# Editing a nanobody against a thioredoxin domain-containing protein

A phenylalanine at the end of a helix marked this site on a thioredoxin domain-containing protein from Leptolyngbyaceae. Around it lay helical methionines and alanines, bordered by polar side chains and loops.

Target sequence: MTHNRDYNFLFVPPSVRDHIQGVLNAAVVLVMYADYECFQSANMYRLIKAAQQQLRVSFRENDLCFIFRHFPQVQIHPHAQRAAEAAEAAATQSQFWQMHEMLDRFKFIPL

Starting nanobody: QVQLVESGGGLVQPGRSLRLSCAASGYTGSILAMAWYRQAPGKQRELVASIFSFGLTNYADSVKGRFTISRDNGKNTVYLQMNSLKPEDTAVYYCNVNALDYWGQGTQVTVSS

A model of the two together, with the target as the first chain:
């Protein structure tokens, strides 16, 4: 059963430039606007990863599409813009999600 | 096979300095980030400092202004300059590459009068 949506209702619809995990015709498309220095962004990403894992174990991974978008709060976070730029530089080498994980783990969450 | 070799630890008095180094060998991918962790007896391993391939650095609050992380791009080597050492800095120090689950033996730092 396919849950294909018309994305014209989104203020900024998905595009090929977006960083996406999953399939765009998923039942739920979740767009996170995030800042690598923001504790709430890191907490939300942890929750999203947990949901993705639960869906994977239930063979329902295609029910959720996750889209990450940068929203650095440059007025209060002195390194957020550089972190976003580093992730985009890594993306030019097909390493966006690898750098994303480094920025998340080495900035806000101890092992 | 990835190998991480930490060195430069020792026994020093409070207020003194040490410079740690870590050589990463056997890693064939791009190194996007390197980090130093430490683990004191009975405590969890904690992130101390990190450095990204584009020069961004980050520090735990407990070491800001005292410790400096740097790397040698030509040798896959990361350094930790530790100034104004305190007894609370006593731990085994470990380096890490790309947040991978590979660890060396670490290097012991003991700060005691």
């Amino acid at each position: 059963m396919t849950h294909n949506r018309d994305y014209n209702f989104l203020f900024v619809p998905p595009s090929v430039r977006d960083h996406i995990q999953g399939v765009l015709n998923a039942a739920v498309v979740l767009v996170m606007y995030a800042d690598y220095e923001c504790f709430q962004s890191a907490n939300m990403y942890r929750l999203i990863k947990a949901a993705q894992q639960q869906l994977r174990v239930s063979f329902r991974e295609n029910d959720l599409c996750f889209i990450f978008r940068h929203f650095p709060q440059v007025q209060i976070h002195p390194h957020a813009q550089r972190a976003a730029e580093a992730a985009e530089a890594a993306a030019t080498q097909s390493q966006f999600w690898q750098m994303h994980e480094m920025l998340d783990r080495f900035k806000f969450i101890p092992l | 096979q990835v190998q991480l070799v930490e060195s430069g630890g020792g026994l020093v008095q409070p207020g003194r300095s040490l410079r740690l180094s870590c050589a990463a060998s056997g890693y064939t991918g791009s190194i996007l980030a390197m980090a130093w962790y430490r683990q004191a007896p009975g405590k969890q391993r904690e992130l101390v400092a990190s450095i990204f391939s584009f020069g961004l650095t980050n520090y735990a609050d407990s070491v800001k202004g005292r410790f400096t992380i740097s790397r040698d791009n030509g040798k896959n080597t990361v350094y930790l300059q530790m100034n104004s050492l305190k007894p609370e800095d006593t731990a085994v120090y470990y380096c890490n590459v790309n947040a991978l689950d590979y660890w060396g033996q670490g290097t012991q730092v003991t700060v005691s009068s």

Numbering runs sequentially along each chain, without an antibody scheme. Every structure and change in binding here came from a computational model judging predicted interfaces, and none was measured.

That phenylalanine, target F106, began surrounded by binder A33, A35, Y37, L47, S50, F52 and A99. Each design edited the best binder so far, the incumbent, and was compared with it.

## 1. L32→F + A33→G

Within the binder's CDR1, L32→F + A33→G increased predicted affinity. L32 had rested against target Q98, M99 and M102, whereas F32 lay against A90, Q95 and M99. G33 only grazed target M102 and F106, where the alanine had made firm contact. Binder S30 also gained a hydrogen bond to target Q93, and binder L47 and F52 reached target K107 and F108, respectively.

A broad ring may have suited the low surface around target A90, though neither edit was tested alone. This design became the incumbent.

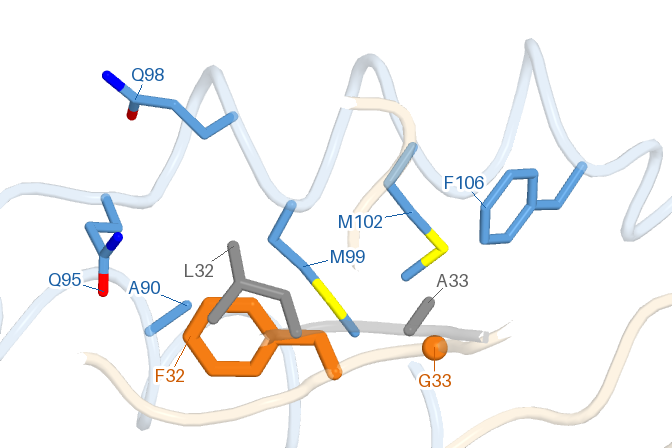
L32→F + A33→G near target A90, Q95, M99, M102 and F106, with old side chains gray, new ones orange and target residues blue. These views use one predicted model apiece and draw its polar contacts as dashes; a bond that most other predictions lack is treated as absent in the text.

## 2. F32→Y

When the binder carried F32→Y, its modelled affinity held roughly steady. Tyrosine kept the contacts with target A90, Q95 and M99 and added a hydrogen bond to Q95. Such a bond often does little more than replace one to water, which may explain the tie. F32 stayed.

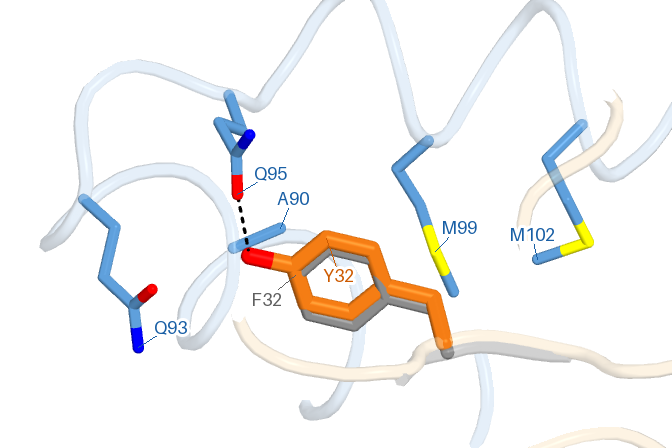
F32→Y beside target A90, Q95 and M99.

## 3. F32→W + L56→I

With F32→W + L56→I in place, predicted binding rose. Tryptophan retained target A90 and M99, extended to A89, and exchanged packing against Q95 for a hydrogen bond. In CDR2, I56 met target H79 and F108 just as leucine had, while binder F54 lost target M99.

The indole's wider face seemed the likelier source of the gain, although the pairing left that unproven. Both edits entered the incumbent.

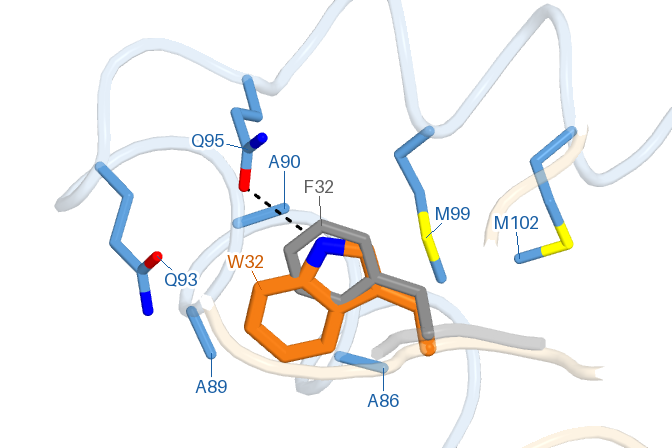
F32→W among target A89, A90, Q95 and M99.

## 4. F52→L + I56→F

Introduced into the incumbent, F52→L + I56→F produced a large loss in computed binding. F52 had spanned target M102, L103, F106 and F108, but leucine reached only L103 and F108. F56 added target R82 to its neighbours, while binder F54 lost target A83, L103 and F108.

New contacts elsewhere did not compensate. Shrinking one central ring and perhaps displacing another could both have hurt, and the pair was discarded.

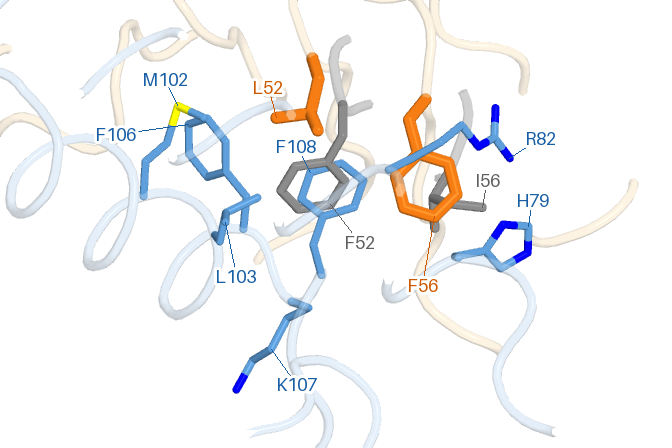
F52→L + I56→F with target H79, R82, M102, L103, F106 and F108.

## 5. N58→L

Following N58→L in CDR2, predicted binding was sharply reduced. Asparagine had leaned against target K107; leucine met F108 instead, and binder W32 lost target A89. A polar side chain may be better suited to this edge beside a lysine, but the contacts hardly explained so large a drop. N58 was kept.

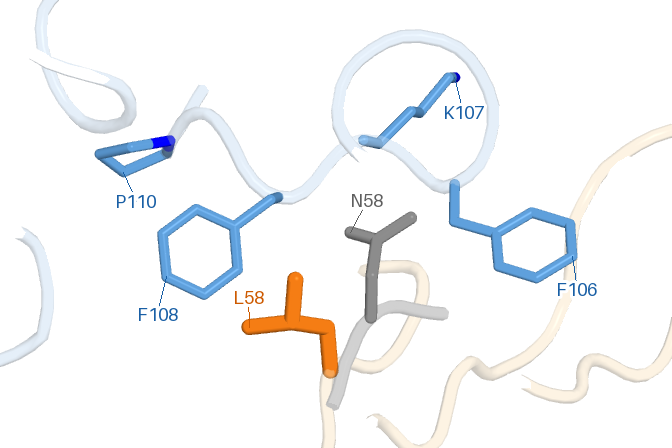
N58→L near target K107 and F108.

## 6. G55→Y

Judged against the incumbent, G55→Y conferred greatly diminished binding in the model, with no reliable placement of the binder. G55 had only brushed target R82. Glycine permits backbone turns that other residues resist, so tyrosine may have strained CDR2 or simply lacked room. It was rejected.

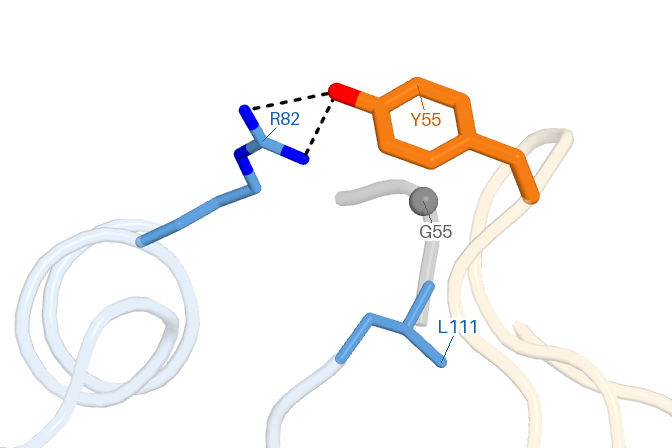
G55→Y near target R82 and L111.

## 7. S30→R + A35→V

The S30→R + A35→V change greatly decreased predicted affinity and left the binding geometry uncertain. In CDR1, S30 had hydrogen-bonded to target Q93 through both backbone and side chain, and A35 had sat against target F106. A long arginine could have broken the former arrangement, or a branched valine crowded the latter. Neither was retained.

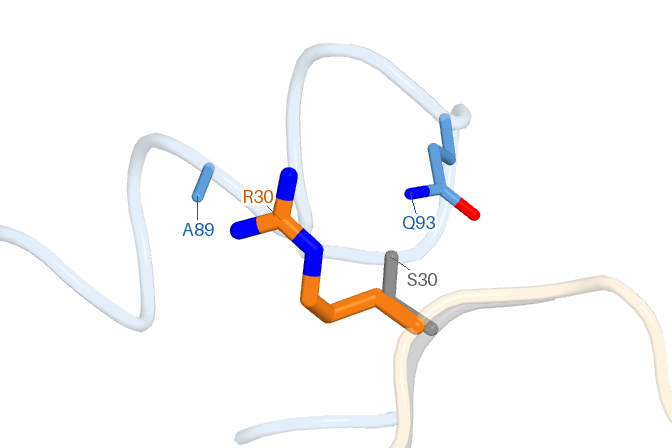
S30→R near target A89 and Q93, with the variant laid onto the earlier design's pose.

## 8. G33→F + A35→Y

Once the binder carried G33→F + A35→Y, its computed affinity fell steeply, and no dependable complex emerged. Both original residues were tiny and faced target F106, with G33 also skimming M102. Two new rings probably overfilled the space that the target's own ring needed. The incumbent stood.

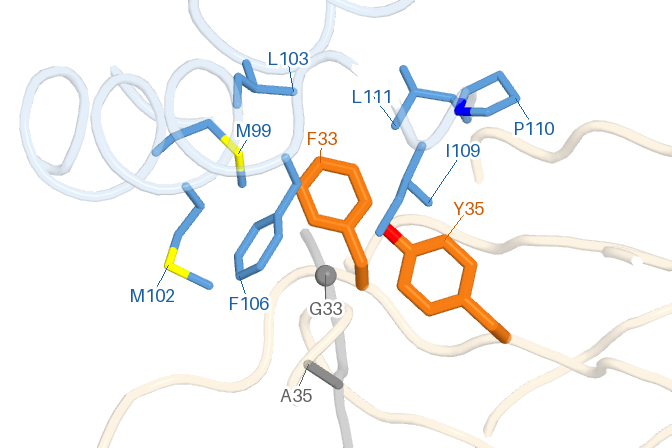
G33→F + A35→Y near target M99, M102, L103 and F106.

## 9. F54→L

With F54→L in CDR2, predicted binding fell a long way. The ring had contacted target R82, A83, A86, L103 and F108. Leucine kept only R82, including the backbone hydrogen bond, and binder W32 lost target A89.

This single edit suggested that hydrophobicity alone was insufficient: bridging these residues seemed to take the reach of a flat ring. F54 remained.

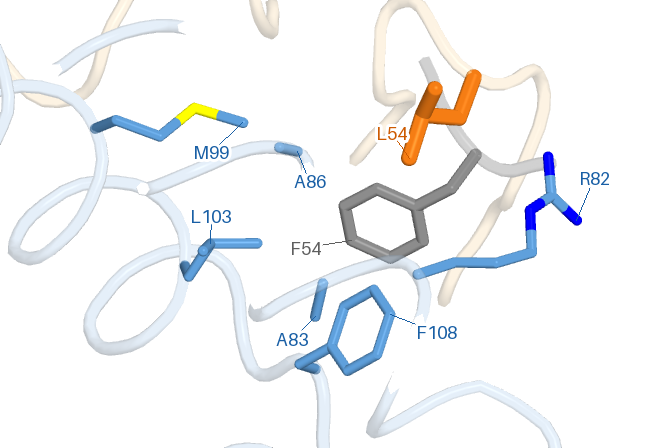
F54→L among target R82, A83, A86, L103 and F108.

## 10. N58→P

Placed in the incumbent, N58→P produced a loss in modelled binding. The binder shifted, position 58 traded target K107 for R105, and binder W32 lost its hydrogen bond to target Q95. Proline restricts the backbone and lacks asparagine's polar amide, either of which might have unsettled the fit. The edit was dropped.

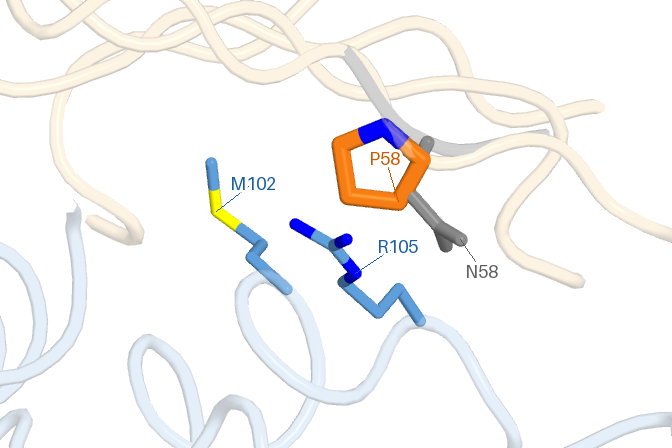
N58→P near target M102 and R105, with the old binder laid onto the new pose.

## 11. I56→H

After I56→H, predicted binding was enhanced. Histidine met the same target residues as isoleucine, H79 and F108, while binder F54 regained target M99.

A compact, polar ring may have suited these two aromatic neighbours while letting F54 settle. The larger phenylalanine in design 4 had instead accompanied lost F54 contacts, albeit alongside another edit. H56 joined the incumbent.

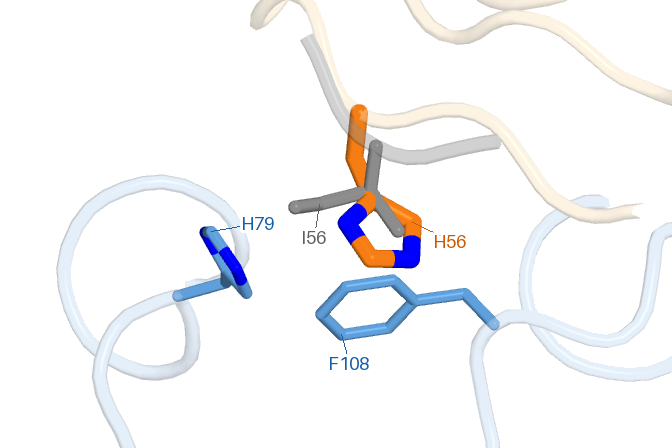
I56→H beside target H79 and F108.

## 12. F54→L + A99→G

Compared with the incumbent, F54→L + A99→G gave much weaker computed binding. L54 held only target R82 and A83, losing A86, M99, L103, F108 and the backbone hydrogen bond to R82. In CDR3, G99 kept its backbone bond to target R105 but gave up alanine's packing against M102, R105 and F106.

Binder H56 gained a hydrogen bond to the target F108 backbone, and binder W32 lost its bond to target Q95. F54→L had already been costly alone, so the glycine's share was unclear. Both were discarded.

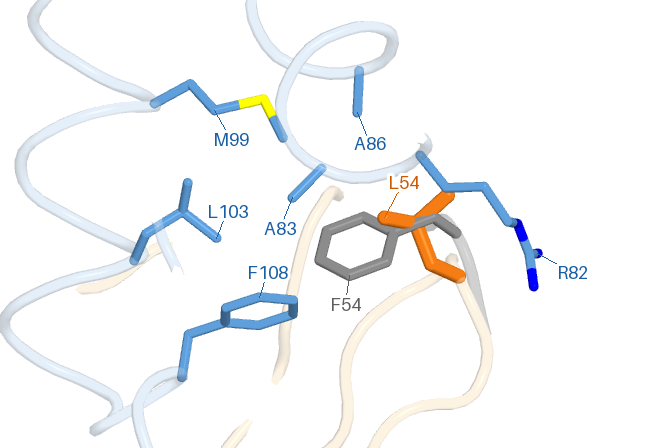
F54→L with target R82, A83, A86, M99, L103 and F108.

## 13. W32→Y + N58→L

Within the binder, W32→Y + N58→L decreased predicted affinity. Tyrosine still hydrogen-bonded to target Q95 but did not reach A89. L58 kept target K107 and added F108, while binder F52, F54 and H56 all lost F108. H56 did gain a hydrogen bond to target H79.

Leucine may have competed with the binder's rings for target F108, although those losses had not appeared in design 5. The incumbent was unchanged.

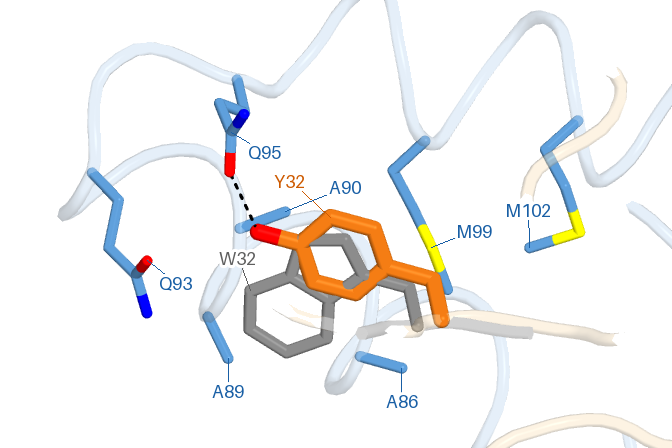
W32→Y beside target A89, A90, Q95 and M99.

## 14. W32→T + G33→P

When the binder carried W32→T + G33→P, its expected affinity plunged, and the model could not place it convincingly. Threonine was presumably too short to replace tryptophan across target A89, A90 and M99. Proline also stiffened the backbone next to target M102 and F106. Either could have been responsible, and neither was kept.

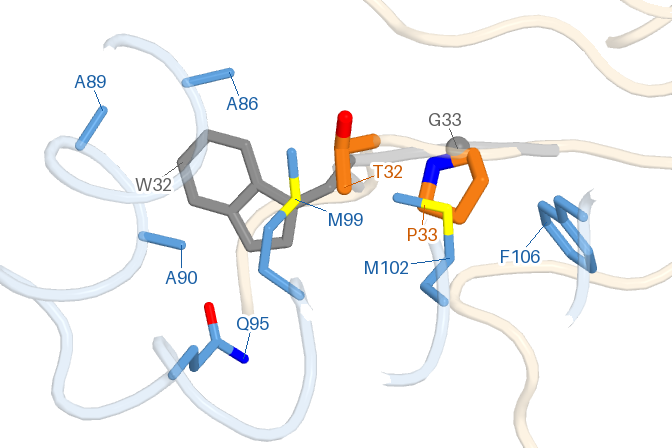
W32→T + G33→P near target A89, A90, M99 and F106, with the variant laid onto the earlier design's pose.

## 15. S50→Y + N98→W

With S50→Y + N98→W in place, modelled binding fell heavily, leaving no trustworthy pose. S50 in CDR2 had touched target F106 and hydrogen-bonded to its backbone, while N98 in CDR3 had lightly met target M102 and F106. Bulky rings probably could not fit at such close quarters. The pair was rejected.

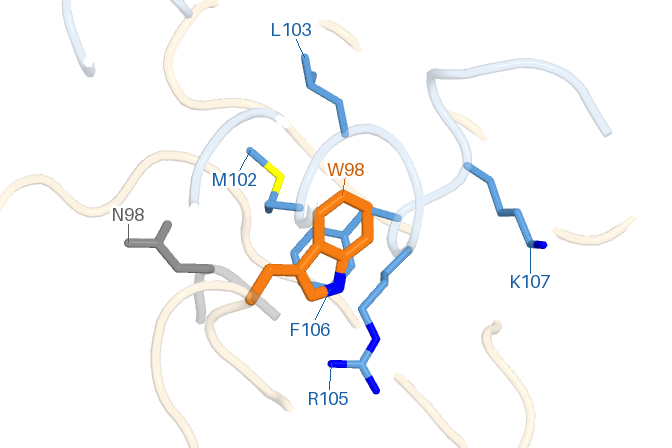
N98→W near target M102, R105 and F106, with the variant laid onto the earlier design's pose.

## 16. S53→V + N58→L

Introduced into CDR2, S53→V + N58→L produced a large predicted loss in binding, with the binder's position unresolved. S53 had grazed target A86, and N58 had rested on target K107. Since N58→L had already hurt alone, little could be inferred about valine. Neither edit went forward.

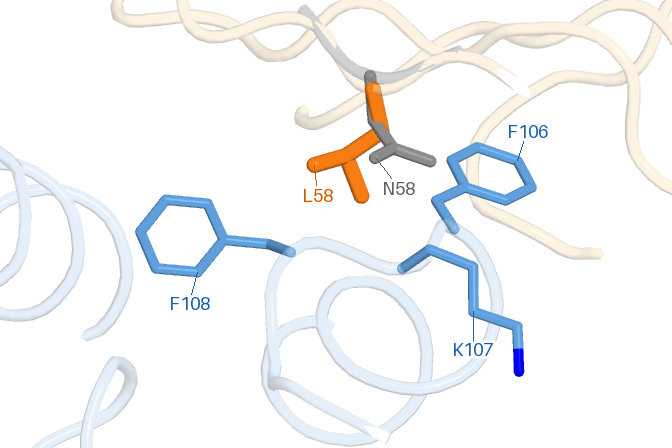
N58→L near target F106, K107 and F108, with the variant laid onto the earlier design's pose.

## 17. S30→R + A99→R

Following S30→R + A99→R, computed binding was severely reduced, and no credible arrangement was found. S30 had hydrogen-bonded to target Q93, and A99 had nestled against target M102, R105 and F106. Arginine at 99 might have crowded this spot and repelled R105, but S30→R had also featured in design 7's loss. The incumbent stayed.

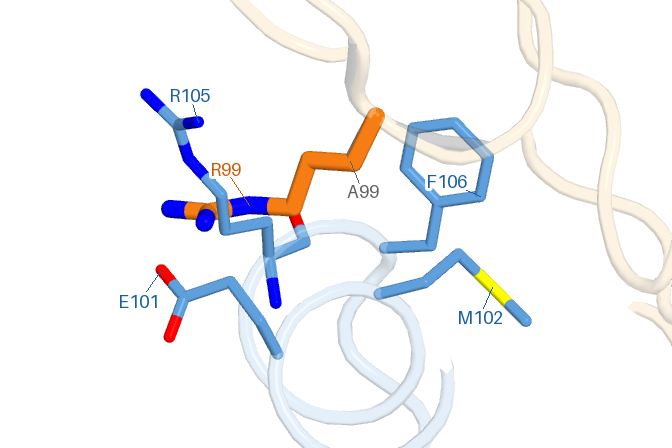
A99→R near target E101, M102, R105 and F106, with the variant laid onto the earlier design's pose.

## 18. M34→I + N98→S

Judged against the incumbent, M34→I + N98→S conferred far poorer predicted binding. In CDR1, I34 skimmed target F106 as methionine had, while S98 kept a faint contact with target M102 but lost F106. The binder shifted, separating its W32 from target A89 and its N96 from target F106.

Position 34 usually points into a nanobody's core, so the effect may have been indirect. Both edits were discarded.

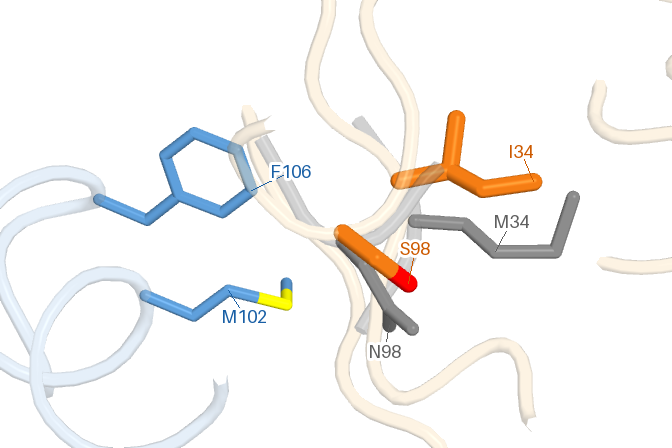
M34→I + N98→S near target M102 and F106.

## What this target wants

Design 11 was the best overall, differing from the start by L32→W + A33→G + L56→H. Its predicted binding was far better than the starting nanobody's, with moderate confidence in the modelled interface.

Final nanobody: QVQLVESGGGLVQPGRSLRLSCAASGYTGSIWGMAWYRQAPGKQRELVASIFSFGHTNYADSVKGRFTISRDNGKNTVYLQMNSLKPEDTAVYYCNVNALDYWGQGTQVTVSS

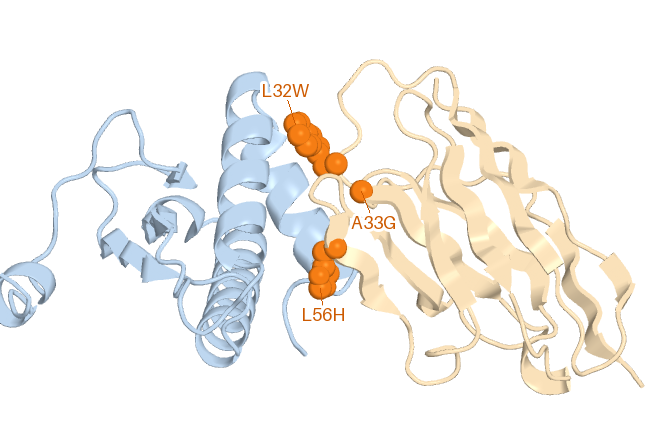
The final complex, with the target pale blue, the binder pale orange and side chains differing from the start as orange spheres.

The predictions favored aromatic binder residues across the target's hydrophobic surface. W32 covered target A89, A90 and M99 and hydrogen-bonded to Q95. F52 spanned target M102, L103, F106 and F108, while F54 bridged from R82, A83 and A86 to M99, L103 and F108. Histidine was preferred at binder position 56, beside target H79 and F108.

Around target F106, they favored small binder residues, G33, A35, S50 and A99, alongside framework Y37 and L47. At the edges, they favored polar ones: binder S30 by target Q93, and binder N58 by target K107.

Single edits argued against leucine at binder position 54, tyrosine at 55, and leucine or proline at 58. Paired edits, less conclusively, argued against arginine at 30, shrinking the rings at 32 or 52, and adding bulk around target F106.